# An antibody Fv against a Tissierella spore coat protein

The target is a spore coat protein from an unclassified Tissierella, and the sequence may cover just one domain of it. The site is a mostly helical surface that mixes hydrophobic, polar and charged side chains.

Target sequence: MSDRKTLAPHETIQLRELMSNSILGYKNINASLPMVENPELKSFLTNALNSKKASIEEMHNFVNNIDME

Starting Fv: VH: QVQLVQSGAEVKETGESLNISCKVSGNSFTNYYISWVRQMPGNGLEWMGRINPSDSLINYRPSFQGHVTISADKSTSTAYLQWRSLKASDTAMYYCAREGELPITELFSVEVIDIWGQGTMVTVSS VL: EIVMTQSPLTLPVTPGAPASISCRSSQSLRLSKSLNLLDWYLQKPGQSPQLLIYLYSHRFSGVPDRFSGSGSGTDFTLKISRVEAEDVGVYYCMQDYYLYDFGQGTRLEIK

Here is the predicted structure of the unmutated complex.
């Protein structure tokens, strides 16, 4: 198995879309959170934000370890 | 090339209504948030609110909520900032600005306020 | 709302000298290790603001490499390695983590 981590062209496009959508999603939920009055929904969205942040960090770390070919 | 072209300067009196515009031209059909930013004479920049023209979702800075109305017309690619009743303290330069998608790496991009209109000076006398 | 505090508020600089502008946020702007949602703008006299740096360290297209951004979390710095006459204006940091908040601005002046 190659020591290099590479992506196929379609995987590159899919990852770009996933990562960009995740950042936008985080920012949009964060912006909307103060308008949420239901405490159960607010708690759910807060937990979703934390999960999204962790996912963004994992994807960012993954990308930083790939060779682009 | 994306350009934001704002309506011309306005001289108004306290109590009058006003609607200023920001027309987005250039690149196709990508939905961008459009923000409005106030700069009072001699002061810094103050973000007022934004609109997503595709679904008309609006976020206001709380201090501007109820005092101005932000709207957009998707068919003309134009955003609006409106007052029902102007105050002398509304005298300021008003900018519109859009969020563009800018690269971080070959794989990532982020939405950033990247392009600004030329500004609309609004002068309100009492 | 995130309070953005810049220092200094006025920065007189001899032409050719380096300049450094500090921006501090009341909350962390860190999304991940190298993703901090902090942008820098320059407003030259009589002009609209223009983007200089996005995501704390990425230069916008056309911005000279004498401009650089650094920092993390709540503390950020804009540096100009050699100030030129065309760099005069007001520099603003802006957080992009929770909607938008600008710092109060730093006026760069040639002395």

Residues are numbered sequentially along each chain, without an antibody numbering scheme. All structures and binding effects here come from computer modelling, not from measurement.

At the start, the heavy-chain CDR-H3 loop lies across target T12, M19, H60, V63 and M68. The light-chain CDR-L1 loop covers target I23, Y26, I56 and E57 and also reaches H60, while CDR-L3 meets target Y26, K27, N30 and A31. Each trial makes one or more swaps in the parent, the best design so far, and is compared with it.

## CDR-H3 and its light-chain neighbours

We begin with heavy-chain E111F + light-chain S34A + light-chain L99F, which comes out behind in the prediction. In the parent, E111 touches target L24 and makes a backbone hydrogen bond to target K27, S34 hydrogen-bonds to target H60, and L99 rests on target A31. Alanine cannot supply the serine's hydroxyl, and both phenylalanines need extra room. The variant cannot be placed reliably, though, so the cause stays open.

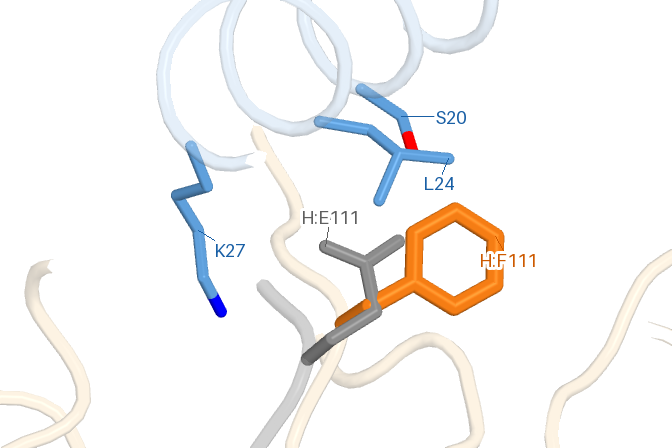
Heavy-chain E111F near target S20, L24 and K27, with the old side chain gray, the new one orange and target residues blue. The close-ups each come from a single predicted structure, whose polar contacts are dashed; the discussion ignores those that don't recur across predictions.

The second trial, heavy-chain F108K + light-chain Y97F, gives a predicted loss. F108 lies against target M19, H60 and V63, a largely nonpolar patch where a lysine's charge would probably be unwelcome. Y97 loses the hydroxyl available for hydrogen bonding to target Y26. With no dependable model of this complex, either swap could be responsible.

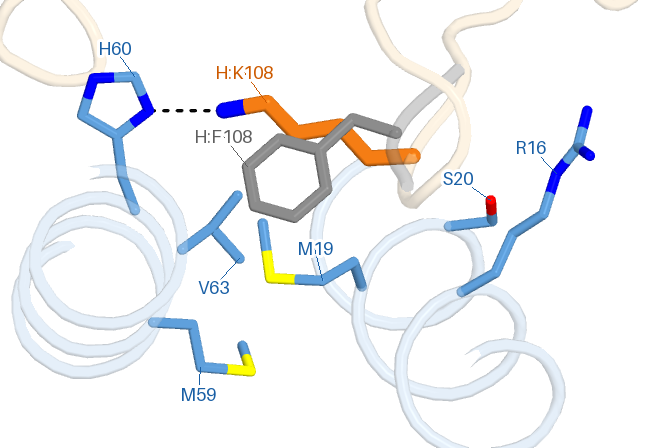
Heavy-chain F108K among target M19, H60 and V63.

Light-chain L35P + Y97F is predicted to bind more weakly. L35 leans on target H60, and proline both shortens the side chain and constrains the loop's backbone. Again the variant's position is uncertain. Y97F appears in this loss and the previous one, but never alone, so we cannot assign it the blame.

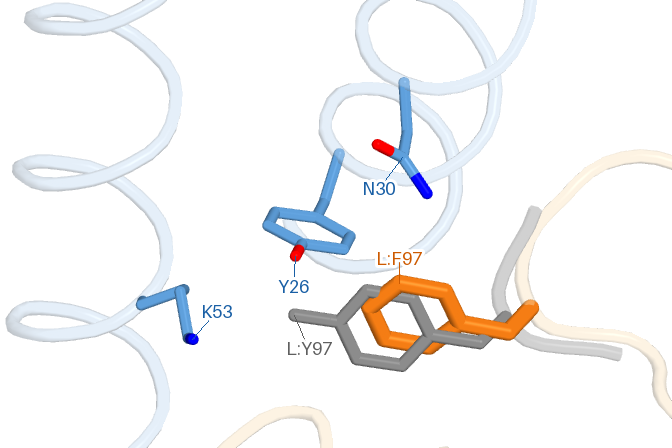
Light-chain Y97F beside target Y26, N30 and K53.

With heavy-chain E106F, the prediction is essentially unchanged. Glutamate and phenylalanine both touch target M68 and make a backbone hydrogen bond to target R16. A backbone bond can survive a change of side chain, and the ring finds no new partner here. We keep the parent.

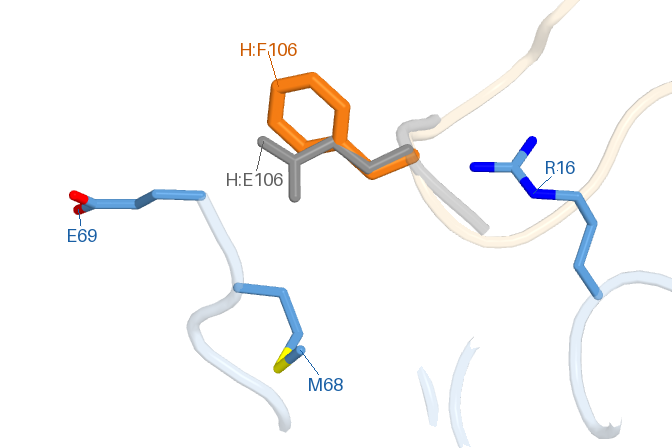
Heavy-chain E106F near target R16, M68 and E69.

## The light-chain loops at target Y26, N30 and H60

Light-chain Y97S + Y98S comes out ahead in the prediction. Y97 gives up its contacts with target Y26, and Y98 those with target A31 and P34. The serines concentrate on target N30: S97 keeps the backbone hydrogen bond and adds one through its side chain, while S98 touches N30 and bonds to its backbone. Light-chain L37 now reaches target Y26, although heavy-chain E111 leaves target L24.

Small hydroxyl side chains seem to suit this exposed asparagine, and removing the rings may let neighbours settle closer. Both serines go into the new parent.

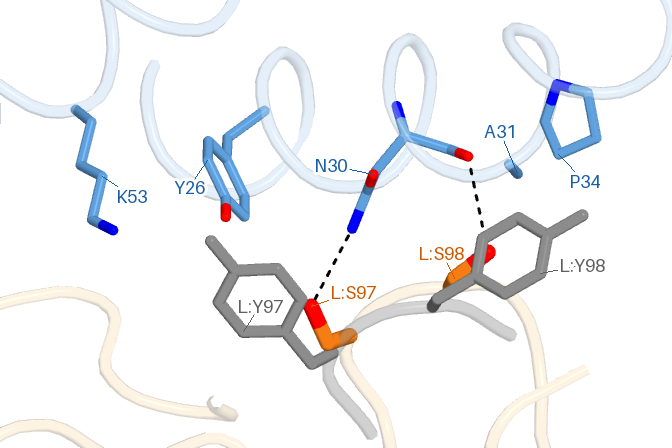
Light-chain Y97S + Y98S with target Y26, N30, A31 and P34.

Next, light-chain L35M brings a predicted gain. Methionine lies against target H60 just as leucine does, so the differences are in the surroundings. Heavy-chain F108 gains target L15 and M59, and the hydrogen bond to H60 passes from light-chain S32 to S34. A flexible, unbranched side chain may help the loops fit together around the histidine. M35 is carried forward.

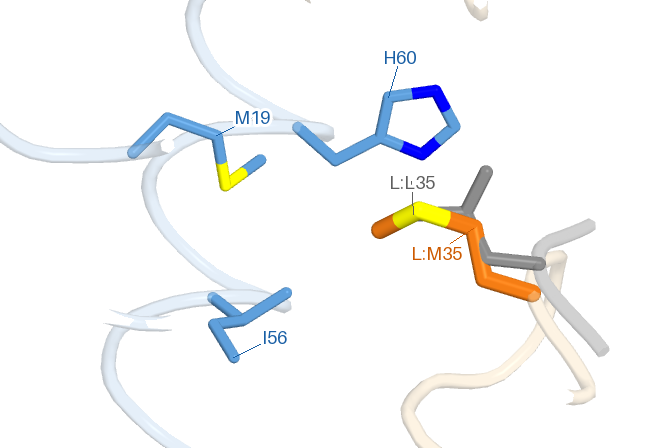
Light-chain L35M near target M19, I56 and H60.

Light-chain K33L leaves predicted binding about where it is. The backbone hydrogen bond to target E57 survives, and leucine adds some contact with that residue. The lysine has no salt bridge to lose, which may explain the indifference. The parent keeps K33.

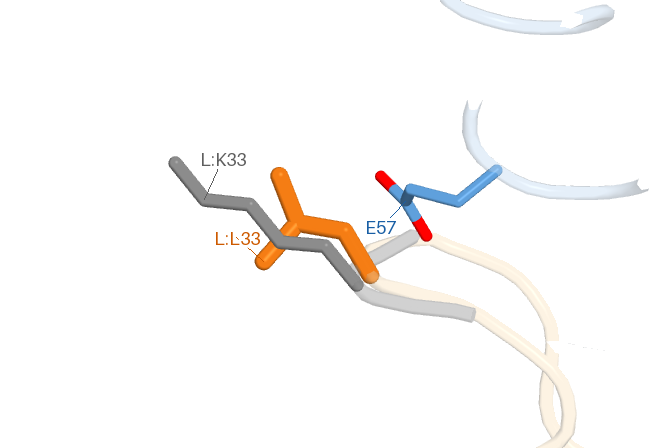
Light-chain K33L beside target E57.

For heavy-chain V110L + light-chain L31F + light-chain S97M, the predicted effect is strongly negative. In the parent, V110 only grazes target I23 and K27, L31 nestles among target I23, Y26 and I56, and S97 bonds to target N30. All these side chains grow, and methionine lacks the serine's hydroxyl. Crowding is plausible, but no reliable arrangement emerges to confirm it.

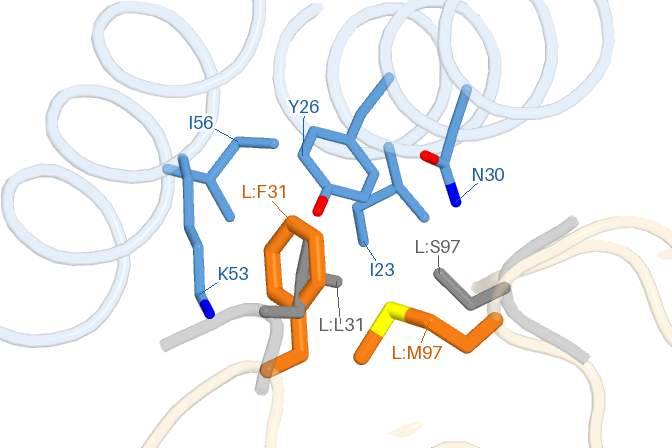
Light-chain L31F + S97M with target I23, Y26, N30 and I56.

A large predicted loss follows from light-chain R30W + L31T. The parent's R30 forms a salt bridge with target E57, while sitting near the like charge of target K53. Tryptophan cannot make that bridge, and threonine offers less hydrophobic surface than leucine to target I23, Y26 and I56. These explanations remain inferences, because the model cannot settle where the variant sits.

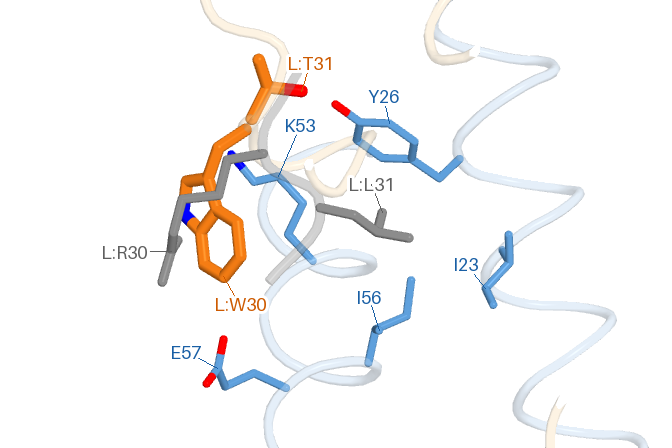
Light-chain R30W + L31T, laid onto the parent's pose, near target I23, Y26, K53, I56 and E57.

## CDR-H3 along the hydrophobic patch

Heavy-chain F108W comes out level in the prediction. Phenylalanine touches target L15, R16, M19, M59, H60 and V63. Tryptophan keeps M19, M59 and H60, but trades the others for target I23 and I56. Heavy-chain L107 also loses target T12, and light-chain S32 regains its bond to H60. The larger ring appears to shift the contacts without improving them, so F108 stays.

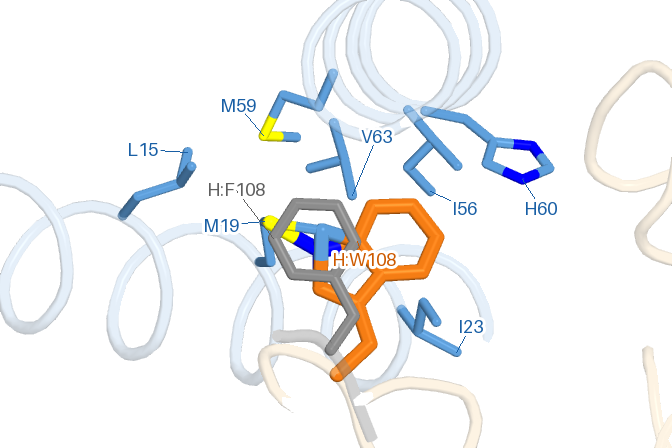
Heavy-chain F108W among target L15, M19, I23, I56, M59, H60 and V63.

The prediction puts heavy-chain L107S + light-chain S97F behind the parent. Serine at 107 retains the backbone bond to target R16 and contact with target M68, but no longer reaches target T12 or V63. F97 touches target Y26 and N30, yet loses the side-chain bond to N30. Light-chain S98 also loses its bond there, light-chain L37 leaves Y26, and heavy-chain F108 leaves target M59. New hydrogen bonds elsewhere, to target S20 and H60, apparently do not compensate.

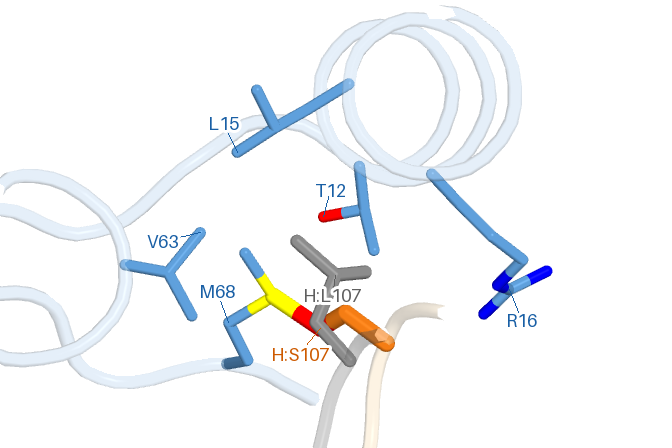
Heavy-chain L107S near target T12, R16, V63 and M68.

Heavy-chain T105N + V110I is predicted to bind more tightly. Position 105 merely brushes target H60 and V63, whether it is threonine or asparagine. At 110, isoleucine's extra carbon turns a glancing approach into real contact with target I23. That hydrophobic pairing is the likelier explanation, although the swaps are not tested separately. Both join the parent.

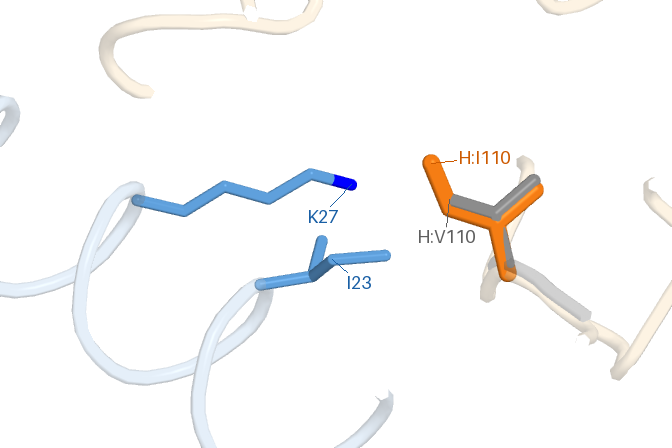
Heavy-chain V110I beside target I23 and K27.

The predicted effect of heavy-chain R50K + heavy-chain E106F + light-chain Y100E is positive. R50 makes only a marginal approach to target N28, and K50 has no persistent partner. Neither residue at light-chain 100 holds on to the target. The visible change is at 106, where a glutamate skimming target M68 becomes a ring lying against target V63, I66 and M68.

That is a natural hydrophobic match, but remember that E106F alone makes no clear difference in the earlier parent. The intervening swaps may have repositioned the loop, or its companions here may act indirectly. All three swaps are carried forward.

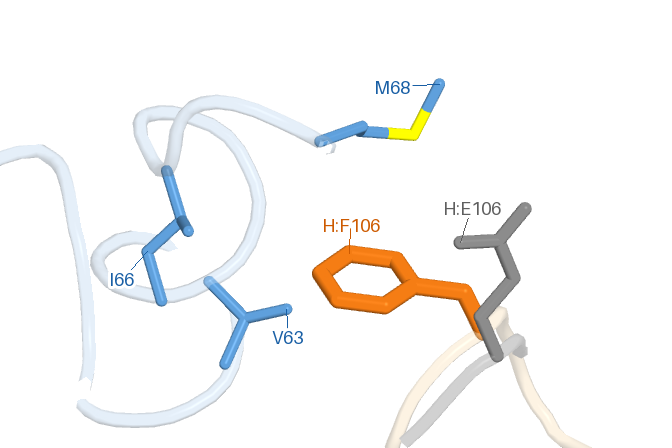
Heavy-chain E106F against target V63, I66 and M68.

## CDR-L1 and the loops around it

Light-chain L37Y falls far behind in the prediction. Tyrosine touches target Y26 and K27, as leucine does, but light-chain L31 loses target I23 and light-chain S97 loses its side-chain bond to target N30. Heavy-chain I104 gains contact with target H60. The larger ring probably pushes its neighbours out of place, so keeping a residue's own contacts is no guarantee.

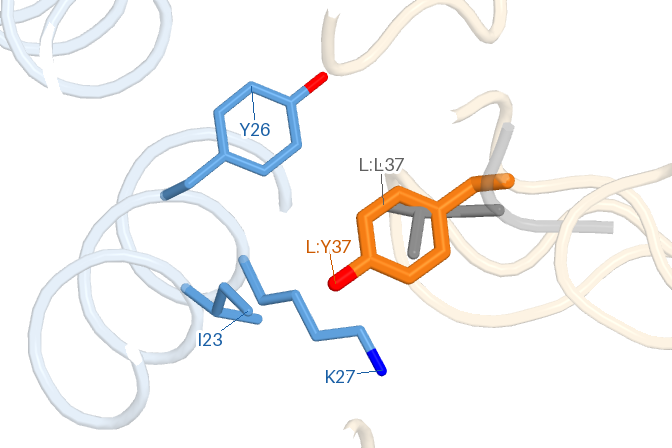
Light-chain L37Y near target I23, Y26 and K27.

Light-chain R30K makes no appreciable predicted difference. In this parent, position 30 engages target K53 through a backbone hydrogen bond, which lysine preserves along with the positive charge. Light-chain K33 picks up contact with target E57. We keep R30.

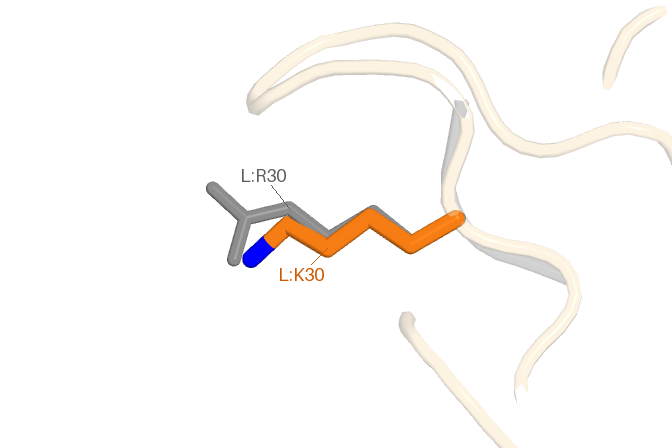
Light-chain R30K, with no target residue close enough to be drawn.

Heavy-chain F106I + light-chain M35I + light-chain S97F is predicted to bind much more weakly. I106 reaches only target M68, giving up V63 and I66, while I35 still touches target H60. F97 again gains target Y26 at the expense of the side-chain bond to target N30. Light-chain S98 lets go of N30, and light-chain L37 of Y26. Both ends of the interface appear to suffer, and we cannot divide the loss among the swaps.

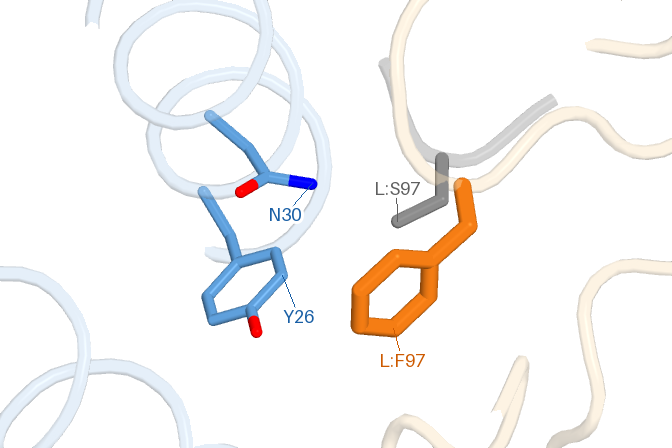
Light-chain S97F beside target Y26 and N30.

Heavy-chain L107Y + F108Y + S109G ties with the parent in the prediction. Y107 keeps target T12 and the backbone bond to R16, and trades side-chain contact with target L15 and R16 for L7, V63 and I66. Y108 adds a hydrogen bond to target H60 but loses L15 and M59. Position 109 stays at the fringe of target S20 and I23, and heavy-chain F106 loses target V63. The exchanges seem to cancel, and the parent stands.

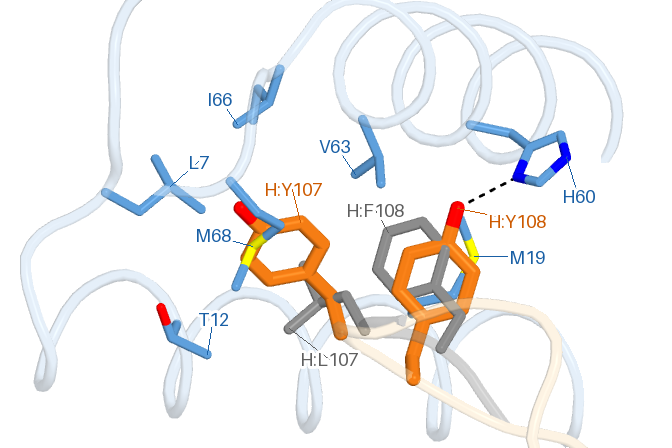
Heavy-chain L107Y + F108Y with target L7, T12, M19, H60, V63 and I66.

## What this target wants

The best design comes from trial 13. It carries heavy-chain R50K + T105N + E106F + V110I and light-chain L35M + Y97S + Y98S + Y100E. It comes out far ahead of the start in the prediction, with moderate confidence in the modelled interface.

Final Fv: VH: QVQLVQSGAEVKETGESLNISCKVSGNSFTNYYISWVRQMPGNGLEWMGKINPSDSLINYRPSFQGHVTISADKSTSTAYLQWRSLKASDTAMYYCAREGELPINFLFSIEVIDIWGQGTMVTVSS VL: EIVMTQSPLTLPVTPGAPASISCRSSQSLRLSKSMNLLDWYLQKPGQSPQLLIYLYSHRFSGVPDRFSGSGSGTDFTLKISRVEAEDVGVYYCMQDSSLEDFGQGTRLEIK

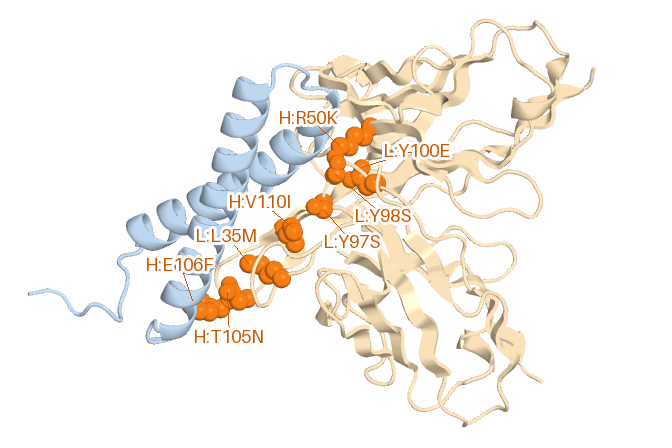
The whole final complex, with the target pale blue, the binder pale orange and side chains that differ from the start as orange spheres.

On the heavy chain, the predictions favor substantial hydrophobic side chains at 106 to 108, covering the target from T12, L15 and M19 across to V63, I66 and M68. Phenylalanine, leucine and phenylalanine serve there, and other aromatics are tolerated at 107 and 108. Isoleucine at 110 reaches target I23.

On the light chain, they favor leucines at 31 and 37 around target Y26, methionine at 35 beside target H60, and small hydroxyl side chains at 97 and 98 for target N30. Light-chain S34 keeps its hydrogen bond to H60, and light-chain D96 its salt bridge to target K27, although D96 is never varied. Light-chain 30 and 33 bond through the backbone and tolerate lysine and leucine, respectively.

The clearest thing to avoid is tyrosine at light-chain 37. Combined swaps also caution against charge at heavy-chain 108, serine at heavy-chain 107, replacing light-chain L31, and large nonpolar residues at light-chain 97. Overall, the predictions favor filling the hydrophobic patch while keeping the side chains that face target N30 small and polar.